# Fitting a minibinder around a target phenylalanine

A phenylalanine on a helix, beside an accessible strand, marked the binding site on a Roadblock/LAMTOR2 domain-containing protein from Asanoa.

Target sequence: MDTDRAIAAALRALREVPDVIGSVLAGPDGLLISSDVDRVEPDTVAAMAAATVGLGRRFAETVGLGLHRETVIQADGGCLVSYAAGAALLTVVAMPQANLALVHHTSRTVAHRLGVLVEELAAQPPGRAPGGNPPPAPPARDPLPRRNTRPTGSGRPSAARS

Starting minibinder, 91 residues: MSDDKKLKDPVVQVRLKNIDSDDDKPRYINIYFYFDPPVYKSEVEEIKQKARKIVKESLGLDDDNKTPKEVKKYLKKDVDDMEIYIVDEDR

Backbone model:
């Protein structure tokens, strides 16, 4: 299973939640990894999410509040909700009437799956996606990014802990 | 003065005026930050003051390199209209 396709499928699944109109997966620096949005610039969503989550992390560090969980930007035209996806950020774009409890429930599950997939992607050597190690797709054809996490895999080039 | 109530699920709400906001028709963007550890009521004012400073710095009022230009296009320049609330989601 192609890891990039598994990521795209996970983003598409978020559209099944009522009033979710798309999503964007980005690194913590705002660089786009994948997107499923129609009427917004995905790079703009990624940059806004990274700036906003960075702000929340500075709050936590400065005031001693602990780990930042979610960030919600709410405006008249809709909202952006950002979740940690391992070292990456999942940002869900929703209509203003969206039921945030439903959005959070599904988005947390998808964000966990995306975190695993992003970690797998970072562990692949450049130019060798399928041949870096044993078969790259431990049932990755399944739409579920189940458990291709190995404790021995330490290829996390984008500061999985930042 | 020693009755220091614990906020179990603190939410920091930053309310900013939209660039399209008018005195007759105010429009807002709200940013909510959710944190895990508790906050004591005696800490709230200090947290608000620190949050105000951090938001000004992150929105680039003193340094445009830290905040994407796209975010700044949607906010009014004067952050004196910024309101910060700290609420406890647990009742």
């Amino acid at each position: 299973m192609d890891t990039d396709r598994a990521i795209a499928a996970a983003l598409r699944a978020l559209r099944e939640v009522p009033d979710v109109i798309g999503s964007v997966l980005a690194g913590p620096d705002g660089l786009l990894i994948s997107s499923d949005v129609d009427r917004v610039e995905p790079d703009t969503v990624a940059a806004m999410a990274a700036a906003t989550v960075g702000l929340g992390r500075r709050f936590a560090e400065t005031v001693g509040l602990g780990l930042h969980r979610e960030t919600v930007i709410q405006a008249d035209g809709g909202c952006l909700v950002s979740y940690a996806a391992g070292a990456a950020l999942l940002t869900v774009v929703a209509m203003p009437q969206a039921n945030l409890a439903l959005v959070h429930h599904t988005s947390r599950t998808v964000a966990h799956r995306l975190g695993v997939l992003v970690e797998e992607l970072a562990a692949q050597p450049p130019g060798r996606a399928p041949g870096g190690n044993p078969p790259p797709a431990p049932p990755a054809r399944d739409p579920l990014p189940r458990r291709n996490t190995r404790p021995t895999g330490s290829g996390r080039p984008s500061a999985a802990r930042s | 003065m020693s009755d220091d109530k614990k906020l179990k699920d603190p939410v920091v709400q930053v309310r900013l005026k939209n660039i399209d906001s008018d005195d007759d028709k105010p429009r807002y963007i709200n940013i909510y930050f959710y944190f895990d550890p508790p906050v004591y009521k005696s800490e709230v004012e200090e947290i608000k003051q620190k949050a105000r400073k951090i938001v000004k710095e992150s929105l680039g009022l003193d340094d445009d390199n830290k905040t994407p230009k796209e975010v700044k296009k949607y906010l009014k320049k004067d952050v004196d209209d910024m309101e910060i609330y700290i609420v406890d989601e647990d009742r």

That residue, target Phe59, touched side chains from the binder's first helix and first two strands. The binder's second strand also paired, backbone to backbone, with target Arg69 through Gln74. Each step mutated the incumbent, the best design so far. However plausible, all structures and binding effects here were computed, not measured.

## Step 1: Pro37Lys, Ile54Leu, Asp63Gly, Val71Phe

These mutations were predicted to improve binding and were kept. Binder Lys37 retained proline's packing while adding hydrogen bonds to the backbone of target Gly64 and Leu65. Phe71 settled against target Met48, which valine had only grazed. Leu54 kept isoleucine's partners, and binder position 63 stayed off the interface. The new bonds and fuller packing may both have contributed.

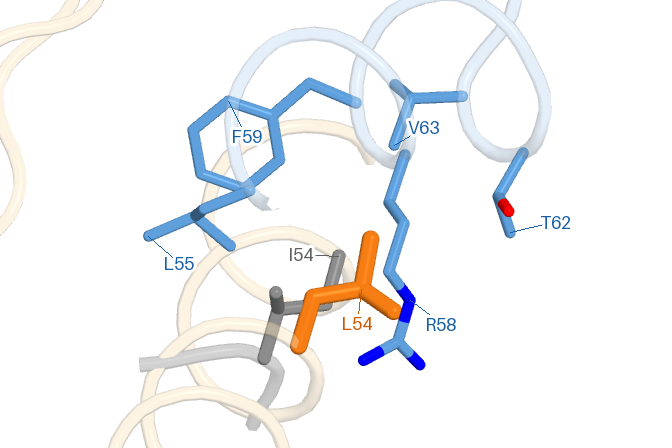
Ile54Leu near target Arg58, Phe59 and Thr62, with the old binder overlaid on the new pose (old side chain gray, new orange, target residues blue). Here and below, any dashes link polar atoms that lie close in one sampled model; a bond that most other predictions lack is treated as absent in the text.

## Step 2: Tyr34Trp, Phe35Ile, Asp36Ala, Ile47Ala

This set was expected to hurt, so the incumbent stayed. Binder Ile35 lost phenylalanine's contacts with target Gly56, Ala60 and His68, and Ala47 gave up firm packing against target Val63 and Leu65. Trp34 and Ala36 preserved the backbone pairing, suggesting that the cost came from underfilled hydrophobic space.

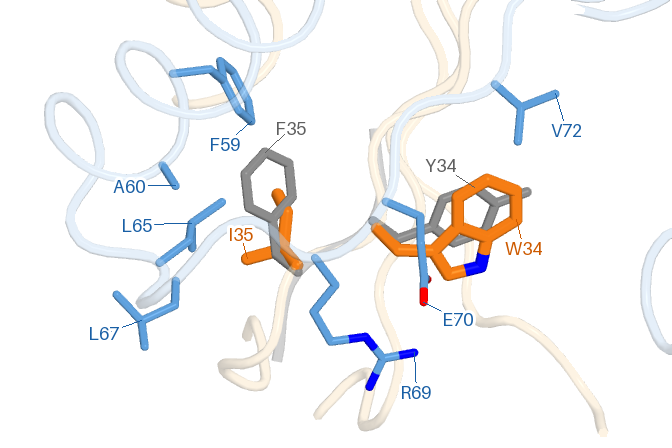
Tyr34Trp and Phe35Ile with target Phe59, Leu65, Arg69 and Val72.

## Step 3: Ile47Lys, Val55Ile

Predicted binding improved, and both mutations joined the incumbent. Binder Lys47 let go of target Leu65 but still lay against Val63, and it hydrogen-bonded to the backbone of Val63 and Gly64. Lysine plausibly suited this helix end because its stem can pack while its amine reaches exposed carbonyls. Binder Ile55, like valine, touched target Leu55 and Phe59.

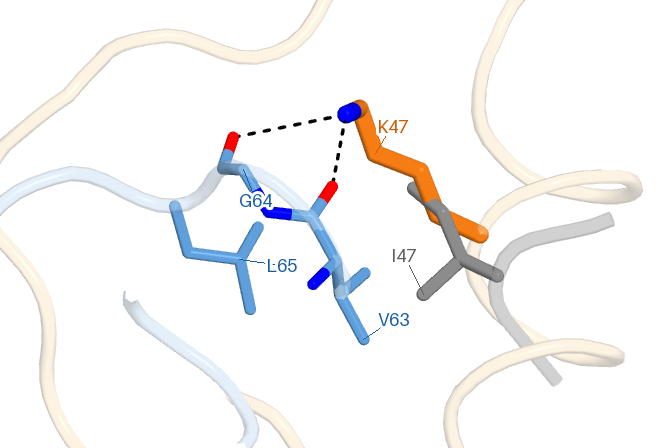
Ile47Lys beside target Val63, Gly64 and Leu65.

## Step 4: Glu70Gln, Phe71Leu, Asp88Gln, Glu89Thr

Together these were predicted to impair binding and were dropped. Binder Leu71 kept target Met48 but lost Thr52, and Thr89 gave up a salt bridge to target Arg69. Those losses may have outweighed Gln70's added contact with Met48. Binder position 88 had no steady partner either way.

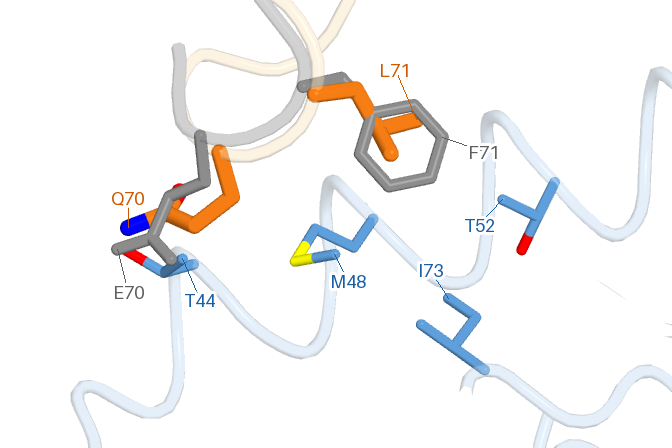
Phe71Leu and Glu70Gln near target Thr44, Met48 and Thr52.

## Step 5: Tyr34Thr, Glu57Asp

The pair was expected to make little difference and was not adopted. Binder Thr34 shed tyrosine's packing against target Arg69, Glu70 and Val72, but kept the strand pairing and added a hydrogen bond to that glutamate's backbone, perhaps in compensation. Asp57 lost only a faint contact with target Arg58.

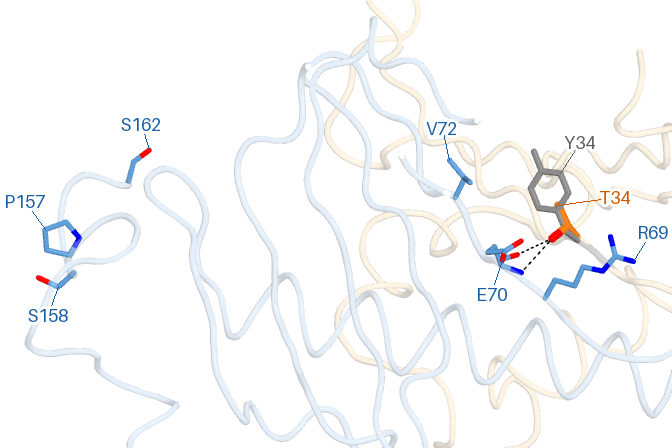
Tyr34Thr opposite target Arg69, Glu70 and Val72.

## Step 6: Val39Ser, Leu54Met

Predicted to impair binding, these mutations were discarded. Binder Ser39 still only brushed target Leu65, and Met54 kept target Arg58, Phe59 and Thr62, so local contacts did not explain the result. Elsewhere, binder Lys47 lost a hydrogen bond and Glu89 its salt bridge.

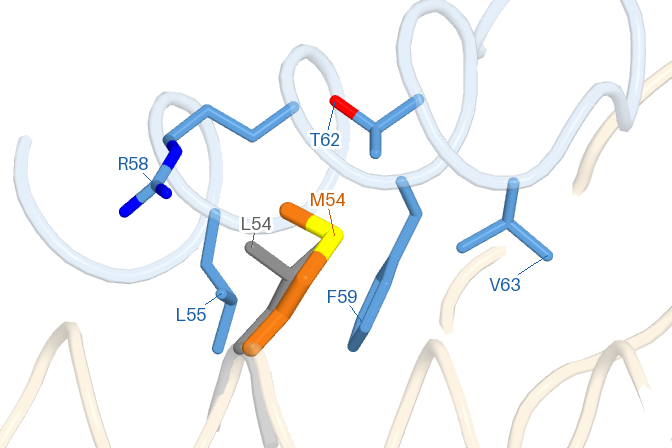
Leu54Met with target Arg58, Phe59 and Thr62.

## Step 7: Val39Thr, Ala51Tyr

This combination was expected to hurt badly and was rejected. Binder Thr39 gained packing against target Leu65, while Tyr51 reached beyond Phe59 to target Val63. However, binder Lys47 lost its hydrogen bonds and Lys50 its contact with Val63. A large ring in alanine's place probably crowded those neighbors.

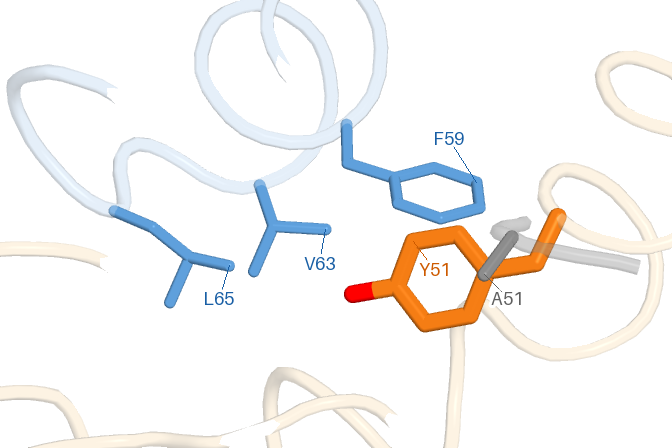
Ala51Tyr among target Phe59, Val63 and Leu65.

## Step 8: Arg27Phe, Lys47Arg

The incumbent stood, as these were predicted to impair binding. Binder Arg47 reproduced lysine's contacts, but Phe27 scarcely reached target Asp76, where arginine had rested. Removing a positive charge beside that acid was a possible cause, though neither mutation was tested alone.

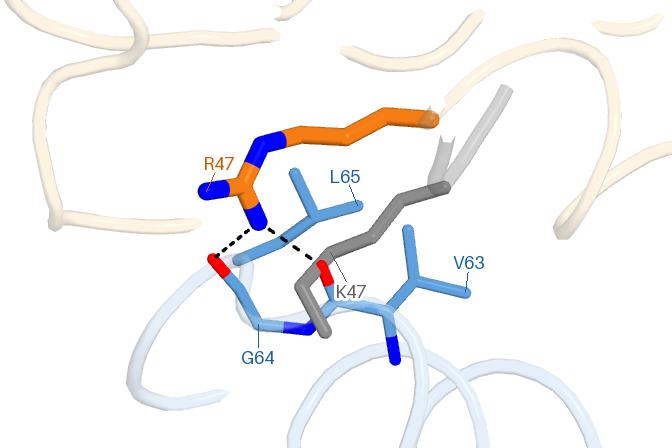
Lys47Arg next to target Val63, Gly64 and Leu65.

## Step 9: Leu7Ile, Tyr74Leu

These mutations were expected to help, and both were carried forward. Binder Tyr74 had made no lasting contact, whereas leucine nestled against target Met48 and Ala51, a nonpolar patch suited to an aliphatic side chain. Binder position 7 remained off the interface, making Leu74 the likelier contributor. Nearby, binder Phe71 lost target Thr52.

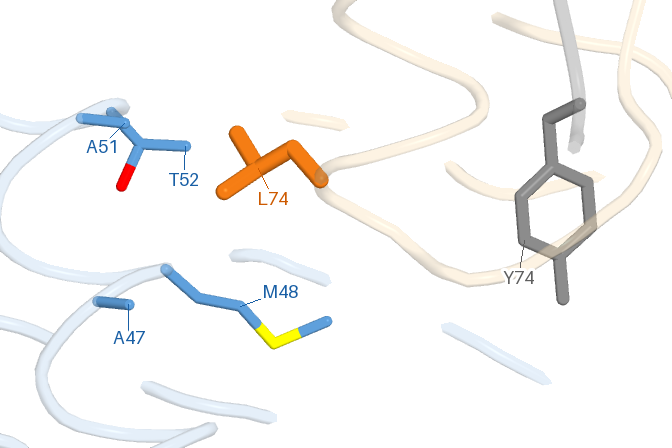
Tyr74Leu near target Met48 and Ala51, with the old binder overlaid on the new pose.

## Step 10: Asn30Tyr, Phe35Trp

Predicted binding was severely impaired, and neither mutation was kept. Binder Tyr30 maintained backbone pairing with target Gln74. Trp35 added target Leu67 but lost the backbone hydrogen bond to Arg69, while binder Tyr34, Lys47 and Ile55 all lost contacts. The larger ring may have pushed the surrounding interface out of place.

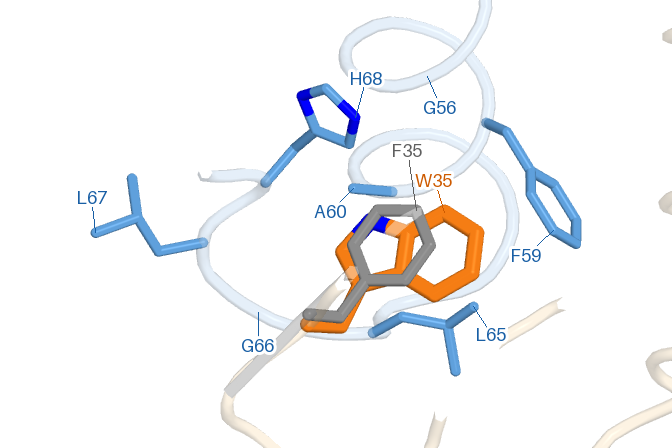
Phe35Trp with target Phe59, Leu65, Leu67 and His68.

## Step 11: Phe33Tyr, Asp36Ser

The pair was expected to hurt and was set aside. Binder Tyr33 exchanged target Thr52 for His68, and Ser36 traded packing against target Leu67 for a backbone hydrogen bond with Leu65. One possible cost was burying tyrosine's hydroxyl without a hydrogen-bond partner.

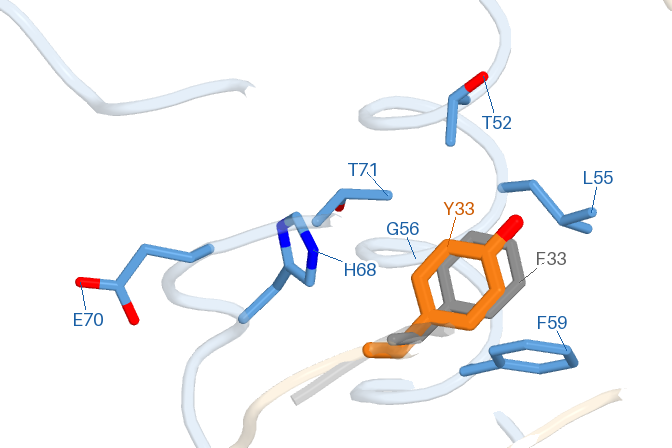
Phe33Tyr among target Thr52, Leu55, Phe59 and His68.

## Step 12: Arg27Ser, Phe35Leu, Lys76Phe, Glu89Gln

This set was predicted to impair binding sharply, leaving the incumbent unchanged. Binder Leu35 no longer reached target Gly56 or Phe59. Ser27 and Gln89 gave up salt bridges to target Asp76 and Arg69, although serine hydrogen-bonded to Asp76. Phe76 lost lysine's hold on target Thr44. The damage was probably cumulative.

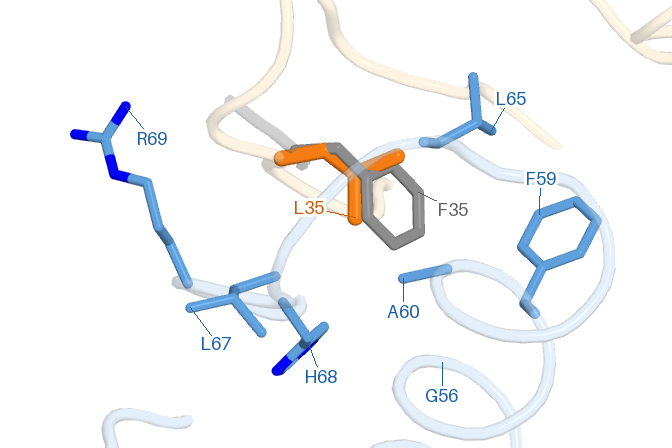
Phe35Leu near target Gly56, Phe59, Ala60 and His68.

## Step 13: Tyr32Arg, Tyr34Trp, Lys37Arg, Leu75Met

Expected to hurt greatly, these were all dropped. Binder Arg32 lost tyrosine's packing across target Val72 and Gln74, and Trp34 stopped packing against Arg69. Arg37 lost the backbone bond to target Leu65, while Met75 shed only marginal contacts. Strand pairing survived, suggesting that it needed support from the surrounding side chains.

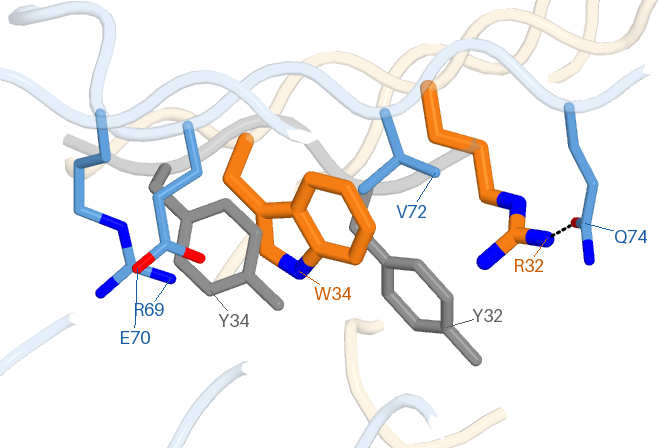
Tyr34Trp and Tyr32Arg opposite target Arg69, Glu70, Val72 and Gln74.

## Step 14: Phe35Met, Lys47Thr

These mutations were predicted to impair binding and were not retained. Binder Met35 kept most of phenylalanine's partners but lost target His68 and the backbone bond to Arg69. Thr47 still touched target Val63, yet seemed too short to make lysine's hydrogen bonds.

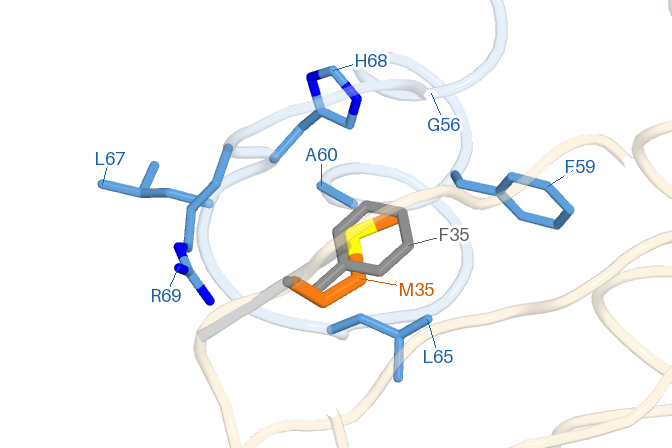
Phe35Met with target Phe59, Ala60, Leu65 and His68.

## Step 15: Glu70Ala, Asp78Ser

Predicted binding was essentially unchanged, so the incumbent remained. Neither binder position held a steady target contact before or after, which probably explained the tolerance. Binder Phe71 picked up target Ala51 and Thr52 without evident benefit.

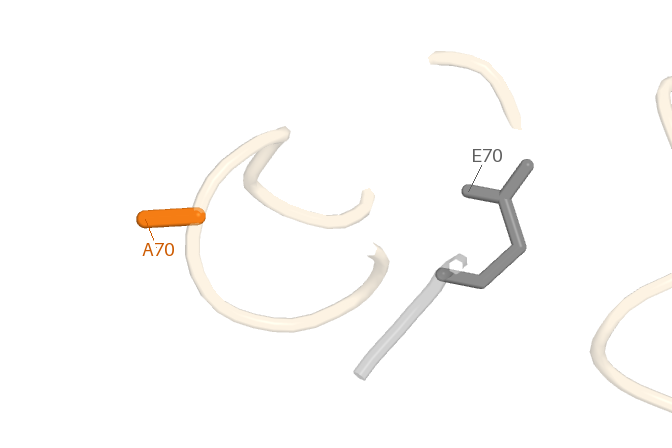
Glu70Ala, with the old binder overlaid on the new pose and no target residue near enough to draw.

## Step 16: Tyr34Trp, Lys50Arg

This pair was expected to hurt and was rejected. Binder Arg50 kept target Val63 and added a hydrogen bond to the backbone of Thr62, while Trp34 lost packing against target Arg69. Thr34 had lost that packing without a net penalty, so the contacts offered no clear explanation.

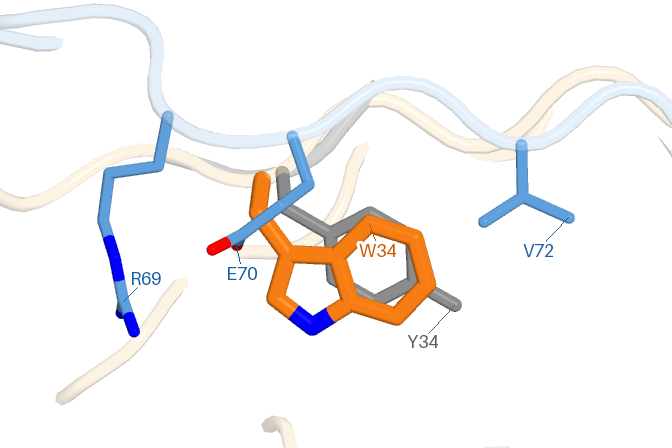
Tyr34Trp beside target Arg69, Glu70 and Val72.

## What this target wanted

The best design emerged from step 9 and was predicted to bind far better than the start, with a confidently modelled interface. It carried Leu7Ile, Pro37Lys, Ile47Lys, Ile54Leu, Val55Ile, Asp63Gly, Val71Phe and Tyr74Leu.

Final sequence: MSDDKKIKDPVVQVRLKNIDSDDDKPRYINIYFYFDKPVYKSEVEEKKQKARKLIKESLGLDGDNKTPKEFKKLLKKDVDDMEIYIVDEDR

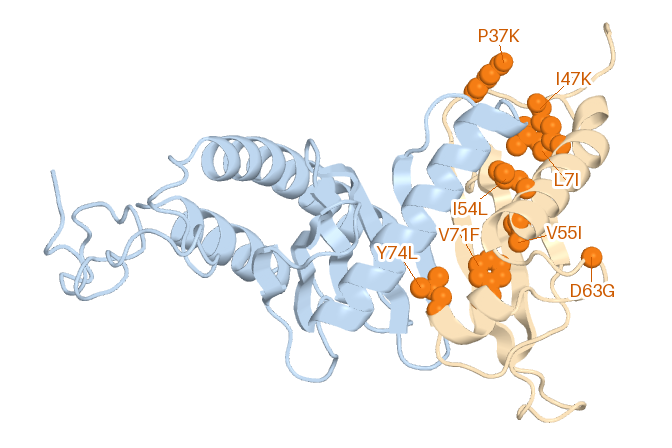
The final complex, with the target pale blue, the binder pale orange and side chains that differ from the start as orange spheres.

Because mutations always came in groups, preferences at single positions remained inferences. The predictions favored a binder strand, residues 30 to 35, paired with the target's strand, with Tyr32 covering target Val72 and with Phe33 and Phe35 against target Phe59. On the binder's helices, they favored a small Ala51, aliphatic residues at 54 and 55, and hydrophobic Phe71 and Leu74 facing the target helix.

Around that core, they favored binder Lys37 and Lys47 hydrogen-bonding to the target backbone at Val63 through Leu65, and binder Arg27 and Glu89 opposite target Asp76 and Arg69. They disfavored designs that replaced binder Phe35, whether with a larger or a smaller residue, or that put tyrosine at 33 or 51, arginine at 32, tryptophan at 34 or a short side chain at 47, or that removed those complementary charges.